Q: The target is the HPt domain-containing protein from Flavobacteriaceae: MLAILKRELPEEIAIYKEQMRRKDFVIAAQSVHKLKHKISILGLEKSYYIAEEYEDDLKNSNIDLQLSFEDILKLLNQFVIEI
The starting binder is an antibody Fv, numbered sequentially along each chain: VH: QVQLPESGPRLVKPSETLSLTCSVSGESIKKPYVYWTWIRQHPGKGLEWIGNISYSGRTFYSPSLKTRLTISIDTSKNQFYLRLNSATAADTAVYYCARASRVVSPSGRISYVMDVWGQGTTVTVSS VL: DIVMTQSPLSLPVTPGEPASISCRSSQSFLRPLELIFVDWYLQKPGQSPQLLIYLVSNRASGVPDRFSGSGSGTYFTLKISRVEAEDVGVYYCMQDQFSPPTFGQGTKVEIK

Structure prediction before any mutation:
């Protein structure tokens, strides 16, 4: 479980960030969906709530939650490094 | 005005199932991005988060209770429920339901906080 | 589980004076995080808890400006600039940064 998270998380974050740079928001929502599953496996309930709303927002080209979600990605990296 | 009265038996025998209902009034339990939450307060101790459920049925459970815990929702009755199997004296507490909902900081950051609480109901687990 | 340790556990106050309550987490919430899920709740005598502060320092709707929150890393503080009689009760910090969400043990604020 943890080894899979450590291997996959950096790549999935990089893919998400490139999709956002290109403004491919519908595709970025798919990347958020995958990242949301990792958040759920870790049991991070507030982070999951924010990711869920952001995924839906991206499907409508709404980026209001981008900063909050990207802070969550920093939290995930901190969590994975420390365990 | 949103209110969250808790109800259920006040006395539960050891090994039996503790079952509580939270009735949501003043808004629909189907409201998206709202997380219906159970918290308890032990005698002489502080607050303990139990778990929650979204309108879509997604749950998060306290790891210490997870093996005995079920939280469920009935949107047609505008209610959500707590079941805690195999009750022991350690489960004696005041049980609260709460609404966890969205807040936005001045800097635009989002969180989810327990902004509405029920009045609490005391459950005693005793022979 | 992350342990949130409050100090003091009992805080007798005189109305009009300042009060300060600290909360220490067993795990650091390191910079550069802008989103730190530390909240403060007040449970007045005979009442249910109510939200005071969210995201370390933001007052919830309707909370007087005499309440302020601050902190980072392992150390978080709630301050009341001038205590009023209605401020008595038990104050709880809570973290929801890491699973499961956990509360401090509470600080009872009471009039001397």
The structures and binding effects discussed here are all computed, not measured. Suppose VH R58K and VL L35V were introduced together. What would happen to binding?

A: It would probably weaken, by a large margin, so the start remains the current lead. VH R58, in CDR-H2, lies against target Y48, while VL L35, in CDR-L1, covers target S68, D71 and I72. With both mutations the model settles on no reliable binding arrangement. Lysine keeps the positive charge and valine is a smaller greasy side chain, so lost packing is a plausible cause, but the pair can't be separated.

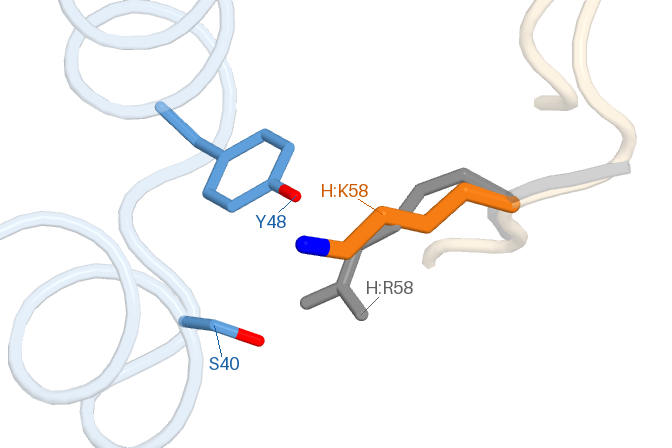
VH R58K laid onto the earlier design's pose, with the old side chain gray, the new one orange, and target S40 and Y48 blue. In every panel, a dashed line is a polar contact in that particular model; the text goes by what most predictions agree on, which may be fewer bonds.

Q: Tell me whether the VH Y112D candidate gains or loses affinity for the target.

A: It loses affinity, heavily, according to the prediction, and the current lead stands. In CDR-H3, Y112 packs against target Y49 and I50, hydrogen-bonds to target E53, and makes a backbone hydrogen bond to target K46. The aspartate version has no dependable modelled pose. A likely reason is that a small acid gives up the aromatic surface and brings negative charge towards E53.

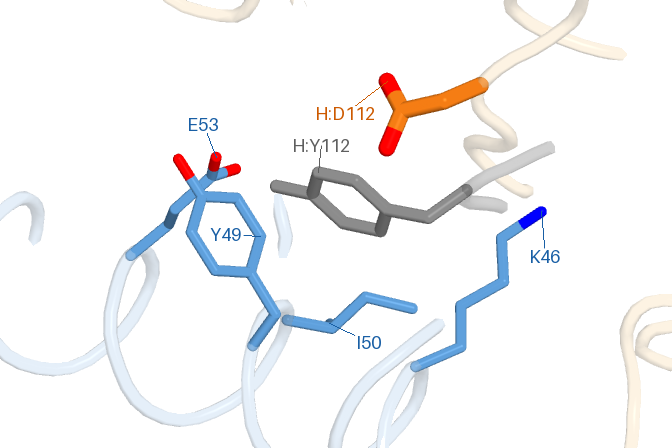
VH Y112D, with target K46, Y49, I50 and E53.

Q: Categorise VL L33G: affinity-enhancing, affinity-reducing, or affinity-neutral.

A: Affinity-reducing, by prediction, so it is not kept. L33 sits in CDR-L1 and packs on target K74 and L75. Glycine has no side chain to cover them, which probably explains the loss; the predicted complex is no longer well defined.

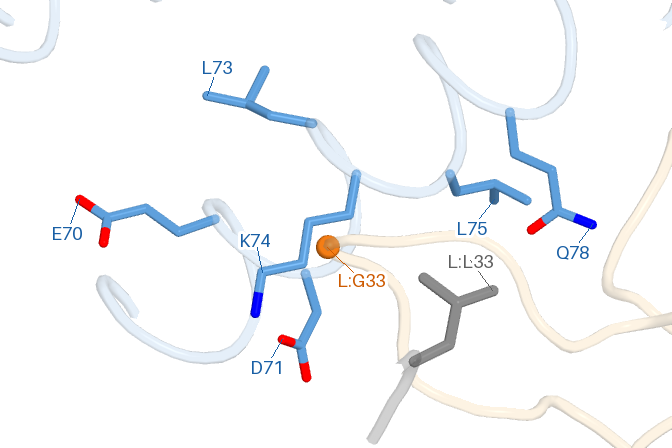
VL L33G laid onto the earlier design's pose, with target E70, D71, L73, K74, L75 and Q78.

Q: Suppose VH F60D were introduced into the current lead. What would happen to its binding?

A: It would be expected to weaken greatly, and the lead is unchanged. F60, in CDR-H2, spreads over target G43, E45, Y48 and Y49. With aspartate, no trustworthy interface is modelled. The mutation swaps a broad greasy ring for a small negative group near E45, so lost packing and charge repulsion may both contribute.

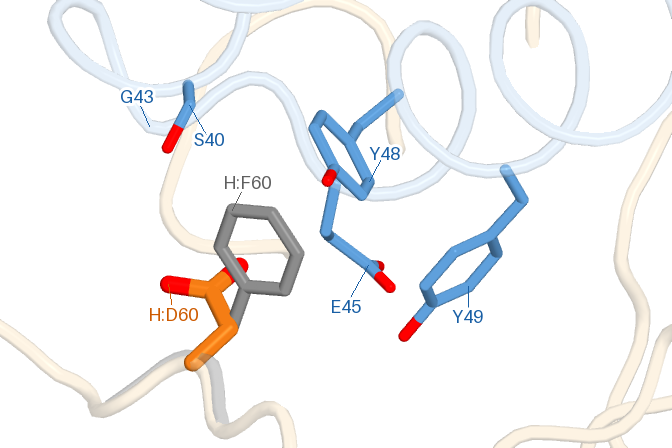
VH F60D laid onto the earlier design's pose, with target S40, G43, E45, Y48 and Y49.

Q: Tell me whether the VL L30D candidate gains or loses affinity.

A: It loses a great deal of predicted affinity and is set aside. That is surprising from the contacts alone, because L30, in CDR-L1, only grazes target Q78. The aspartate candidate yields no pose to compare. Replacing a greasy side chain with a charged one may be poorly tolerated here, but the contacts don't account for the size of the drop.

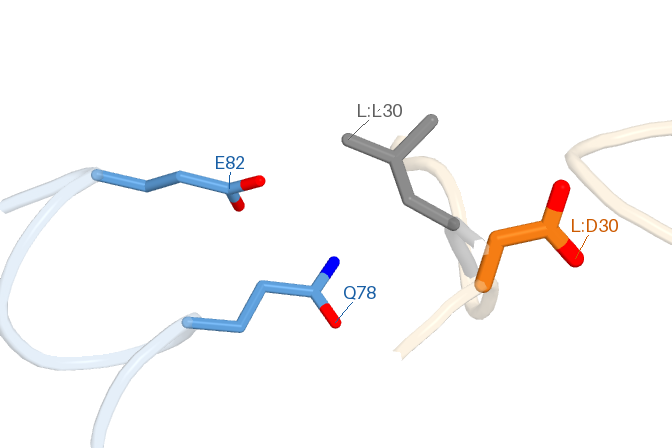
VL L30D laid onto the earlier design's pose, with target Q78 and E82.

Q: Categorise the combination of VH R109Y, VH I110V and VL L33I.

A: Affinity-enhancing, by prediction; all three mutations carry forward into the current lead. In CDR-H3, R109 packs on target L67 and S68 and forms a salt bridge with target D71; Y109 keeps the packing but not the salt bridge. V110 keeps its contact with target L65 and its backbone hydrogen bond to S68, but gives up I50. In CDR-L1, I33 still covers K74 and L75 and adds D71, while the backbone of VL L35 gains a hydrogen bond to D71. The better fit around D71 may outweigh the lost charge pair, though no single mutation can take the credit.

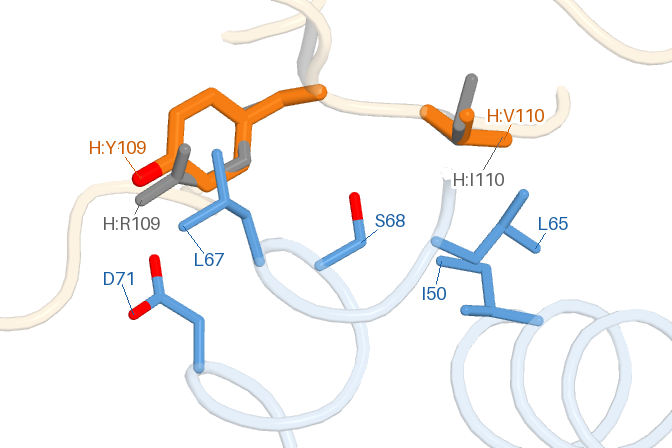
VH R109Y and I110V, with target I50, L65, L67, S68 and D71.

Q: Suppose VL P32D and VL L35Y were added to that lead. What would happen?

A: Probably little change at all, so neither is adopted. P32 merely brushes target D71 and K74, and D32 has no lasting contact. Y35 keeps the packing on S68, D71 and I72 and reaches I50, but its backbone hydrogen bond to D71 disappears. Elsewhere, VH Y109 gains a hydrogen bond to D71 and VL L30 packs on K74 and L75, while VH R102 loses its packing on E53. These modelled gains and losses plausibly offset each other.

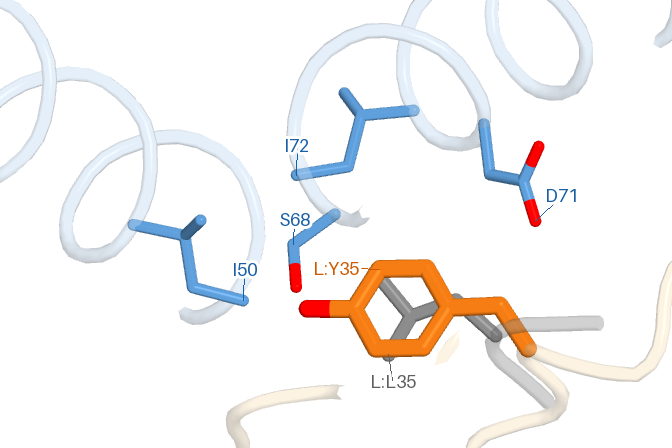
VL L35Y, with target I50, S68, D71 and I72.

Q: Tell me whether a candidate with VH Y33P and VL I33G gains or loses affinity.

A: It loses affinity, by a wide predicted margin, and the lead holds. VH Y33, in CDR-H1, packs on target E53 and hydrogen-bonds to target D56; VL I33 packs on D71, K74 and L75. Proline's side chain can't form that hydrogen bond, and glycine has no side chain to pack. Both are reasonable suspects, but the modelled pose breaks down and their shares remain unknown.

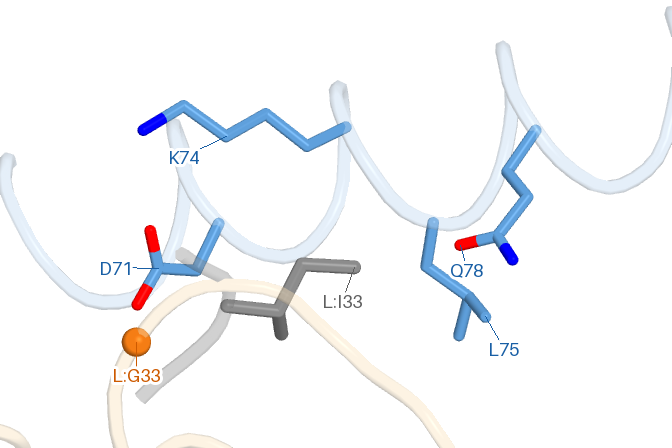
VL I33G, with target D71, K74, L75 and Q78.

Q: Categorise the pair VH F60M and VL L35I.

A: Affinity-reducing, and strongly so in the prediction; neither is kept. In the current lead F60 packs on target S40, G43, E45 and Y48, and L35 on S68, D71 and I72. No firm arrangement emerges for the pair. Methionine is greasy but not aromatic, and isoleucine is a differently shaped leucine, so the trouble may be one of shape rather than polarity. The trial can't say at which position.

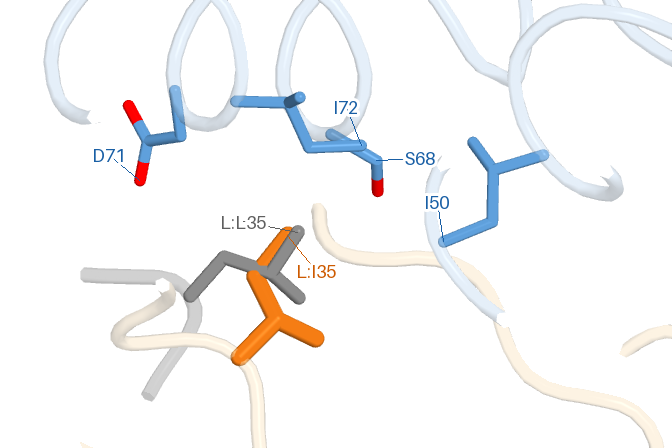
VL L35I, with target I50, S68, D71 and I72.

Q: Suppose VH Y35I were introduced into the current lead. What would happen to its binding?

A: It would likely improve, and I35 joins the current lead. This CDR-H1 residue packs on target Y49 both before and after. Around it, VH S54 now packs on Y49, and VH R58 gains a hydrogen bond to target S40 and a backbone hydrogen bond to Y49. A smaller, purely greasy side chain may let these neighbours settle closer, which would fit the predicted gain.

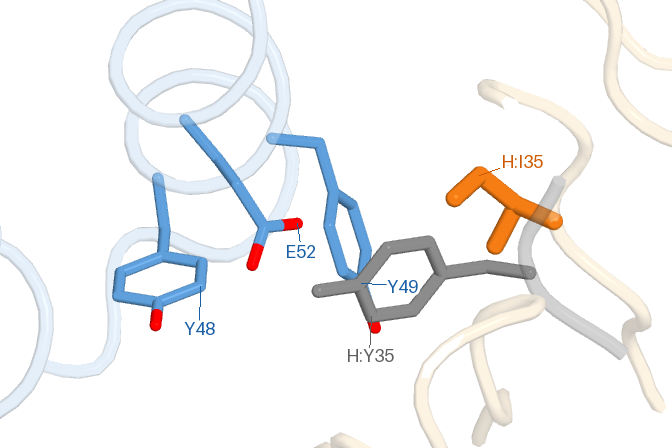
VH Y35I, with target Y48, Y49 and E52.

Q: Tell me whether VH Y33K gains or loses affinity.

A: It loses affinity, according to the prediction, so Y33 stays. Lysine still packs on target E53 and adds a salt bridge to it, but the tyrosine's hydrogen bond to target D56 is gone. The new charge pair apparently doesn't repay the loss of that bond and of the aromatic ring.

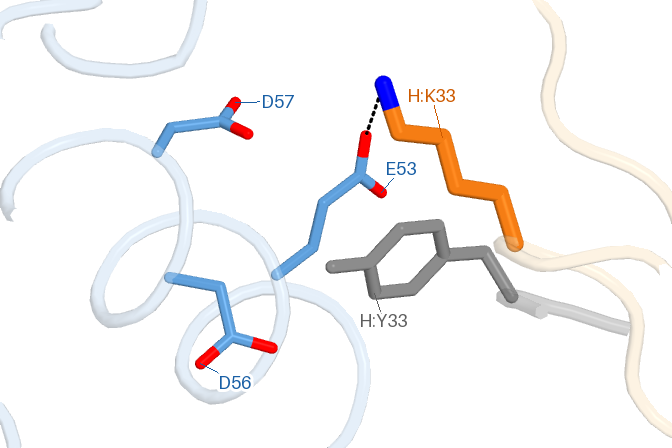
VH Y33K, with target E53, D56 and D57.

Q: Categorise VL P32G together with VL F98W.

A: Affinity-enhancing, by prediction, and both enter the current lead. G32 only skims target K74, as P32 does. In CDR-L3, F98 packs on target L75 and F79, whereas W98 moves to L44. VL L30 gains packing on K74 and L75, though VL S99 loses its hydrogen bond to the backbone of G43 and P101 its contact with E45. Tryptophan's large aromatic surface suits a greasy partner such as L44, but the two mutations aren't separated.

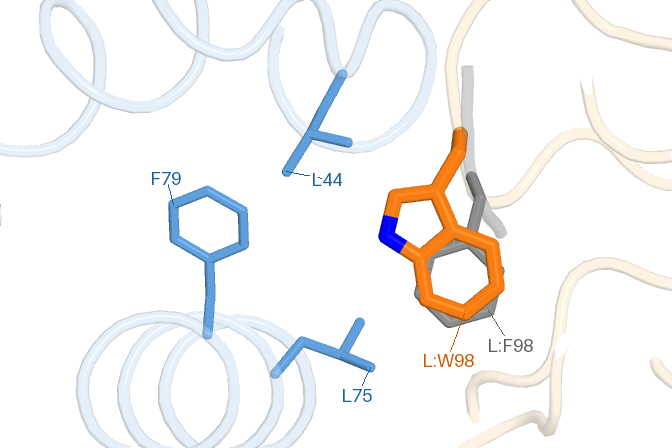
VL F98W, with target L44, L75 and F79.

Q: Suppose VH V110F and VH Y112T were made together. What would happen?

A: Binding would probably weaken severely, and the lead is kept. V110 packs on target L65 and makes a backbone hydrogen bond to S68; F110 only skims S68 and D71. Y112 loses its packing on Y49 and I50 and its hydrogen bond to E53, leaving T112 with a faint touch on K46. Phenylalanine may be too bulky and threonine too small, but the blame can't be divided.

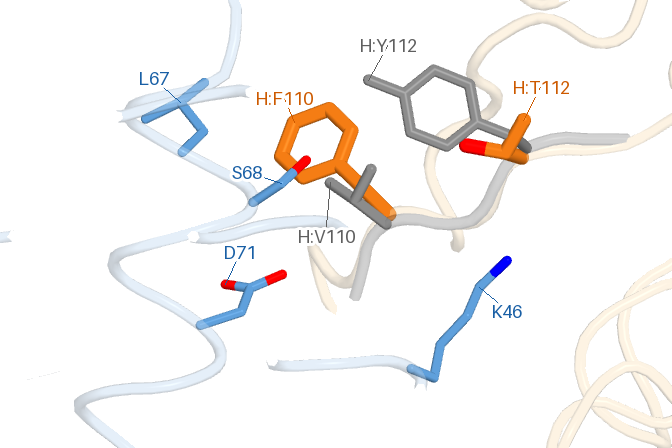
VH V110F and Y112T, the old binder laid onto the new pose, with target K46, L67, S68 and D71.

Q: Tell me whether VH I35Y with VL L30M gains or loses affinity.

A: It loses affinity in the prediction, so I35 and L30 remain. Y35 keeps its packing on target Y49 and adds a hydrogen bond to E52, while M30 holds the same K74, L75 and Q78 contacts as L30. Yet VH N52 and S54 lose their packing on Y49, and VH R58 its hydrogen bond to S40. The bulkier tyrosine may disturb those neighbours, though M30 could also contribute.

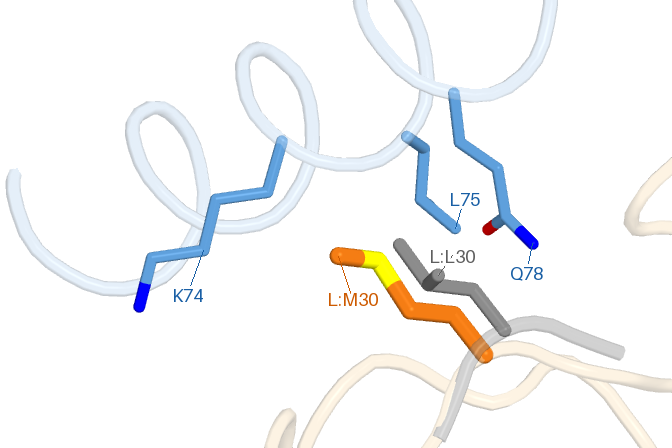
VL L30M, with target K74, L75 and Q78.

Q: Categorise the trio VH Y33G, VH F60N and VL I33L.

A: Affinity-reducing, with a large predicted loss; none is retained. G33 leaves target E53 and D56 without a steady partner. N60 keeps E45 and hydrogen-bonds to Y49, but gives up the packing on Y48. L33 holds D71 and K74 but drops L75. Lost side-chain surface is the likely theme, without showing which mutation matters most.

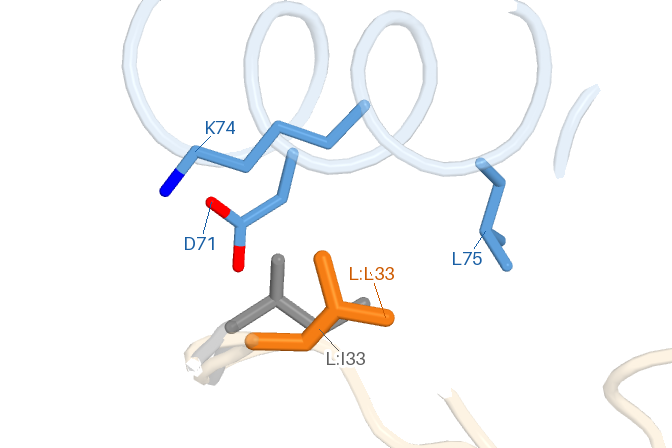
VL I33L, with target D71, K74 and L75.

Q: Suppose VH R58L and VH G108L were introduced into the current lead. What would happen?

A: Probably little change at all, so the lead stays as it is. L58 keeps the packing on target Y48 but loses Y49 and the hydrogen bond to S40. In CDR-H3, residue 108 has only glancing contact, with D64 and S68 as glycine and with D64 and L67 as leucine. Leucine's greasy surface may partly make up for arginine's lost polar contact.

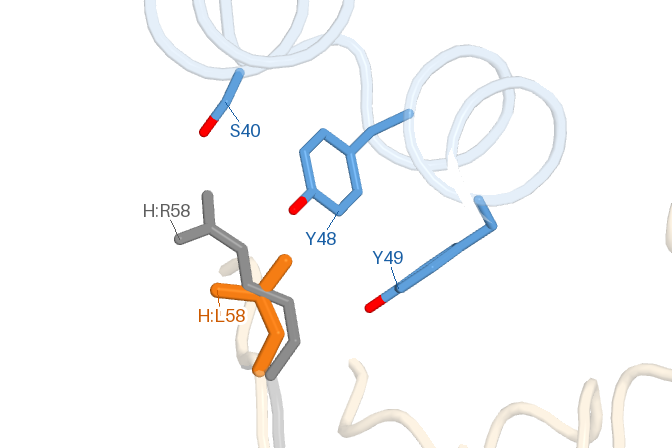
VH R58L, with target S40, Y48 and Y49.

Q: Tell me whether a candidate with VH F60Y, VH S111I and VL F37A gains or loses affinity.

A: It loses affinity, and the predicted drop is large. F60 packs on target E45, Y48 and Y49, S111 grazes K46, and F37, in CDR-L1, packs on K46 and I50. The combination gives no interface the model can stand behind. Alanine offers far less surface than phenylalanine, a plausible contributor, but the three changes can't be told apart.

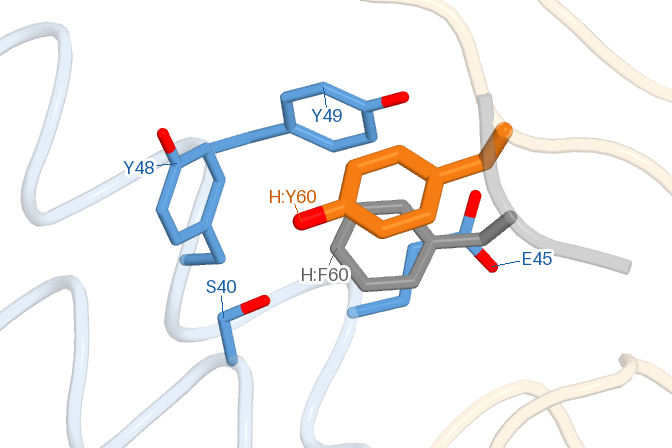
VH F60Y, with target S40, E45, Y48 and Y49.

Q: Which design is best overall, and how does it compare with the start?

A: It is the lead carrying VH Y35I, R109Y and I110V with VL P32G, L33I and F98W, and it is predicted to bind far better than the start: VH: QVQLPESGPRLVKPSETLSLTCSVSGESIKKPYVIWTWIRQHPGKGLEWIGNISYSGRTFYSPSLKTRLTISIDTSKNQFYLRLNSATAADTAVYYCARASRVVSPSGYVSYVMDVWGQGTTVTVSS VL: DIVMTQSPLSLPVTPGEPASISCRSSQSFLRGIELIFVDWYLQKPGQSPQLLIYLVSNRASGVPDRFSGSGSGTYFTLKISRVEAEDVGVYYCMQDQWSPPTFGQGTKVEIK

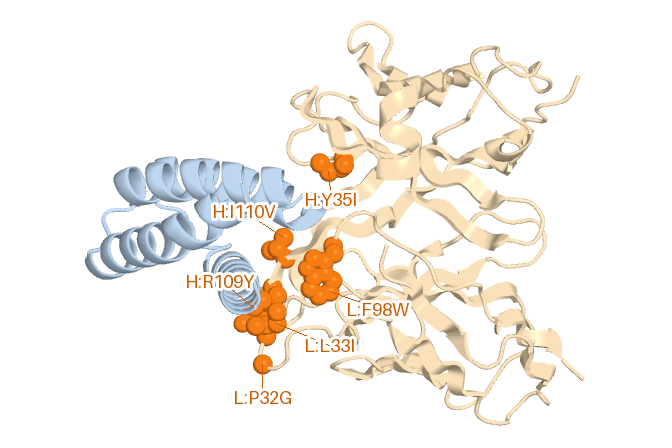
The whole final complex, with the target pale blue, the binder pale orange, and the side chains that differ from the start as orange spheres.

Q: What does this target want from a binder?

A: The predictions favor aromatic side chains at VH 33, 60 and 112. Y33 serves E53 and D56, F60 covers E45, Y48 and Y49, and Y112 links K46, Y49, I50 and E53. Lysine at 33 and aspartate at 60 or 112 each weaken predicted binding alone; the other replacements there also fare badly, but in combinations. At VH 35, compact isoleucine is favored over tyrosine against Y49.

On the light chain, position 33 needs a greasy side chain over K74 and L75. Glycine alone is harmful, while isoleucine arrives within an improving trio. L30 is best kept greasy, since aspartate is costly. Tryptophan at 98, facing L44, and valine at VH 110 look suitable, but both are backed only by combined changes. VH 58 seems more forgiving, as leucine there is roughly neutral alongside a second mutation.

Above all, avoid stripping away side chains that cover the target's greasy and aromatic surface, and avoid placing new acids beside its glutamates. A new charge pair or hydrogen bond is no guarantee of a gain if good packing is lost to make it.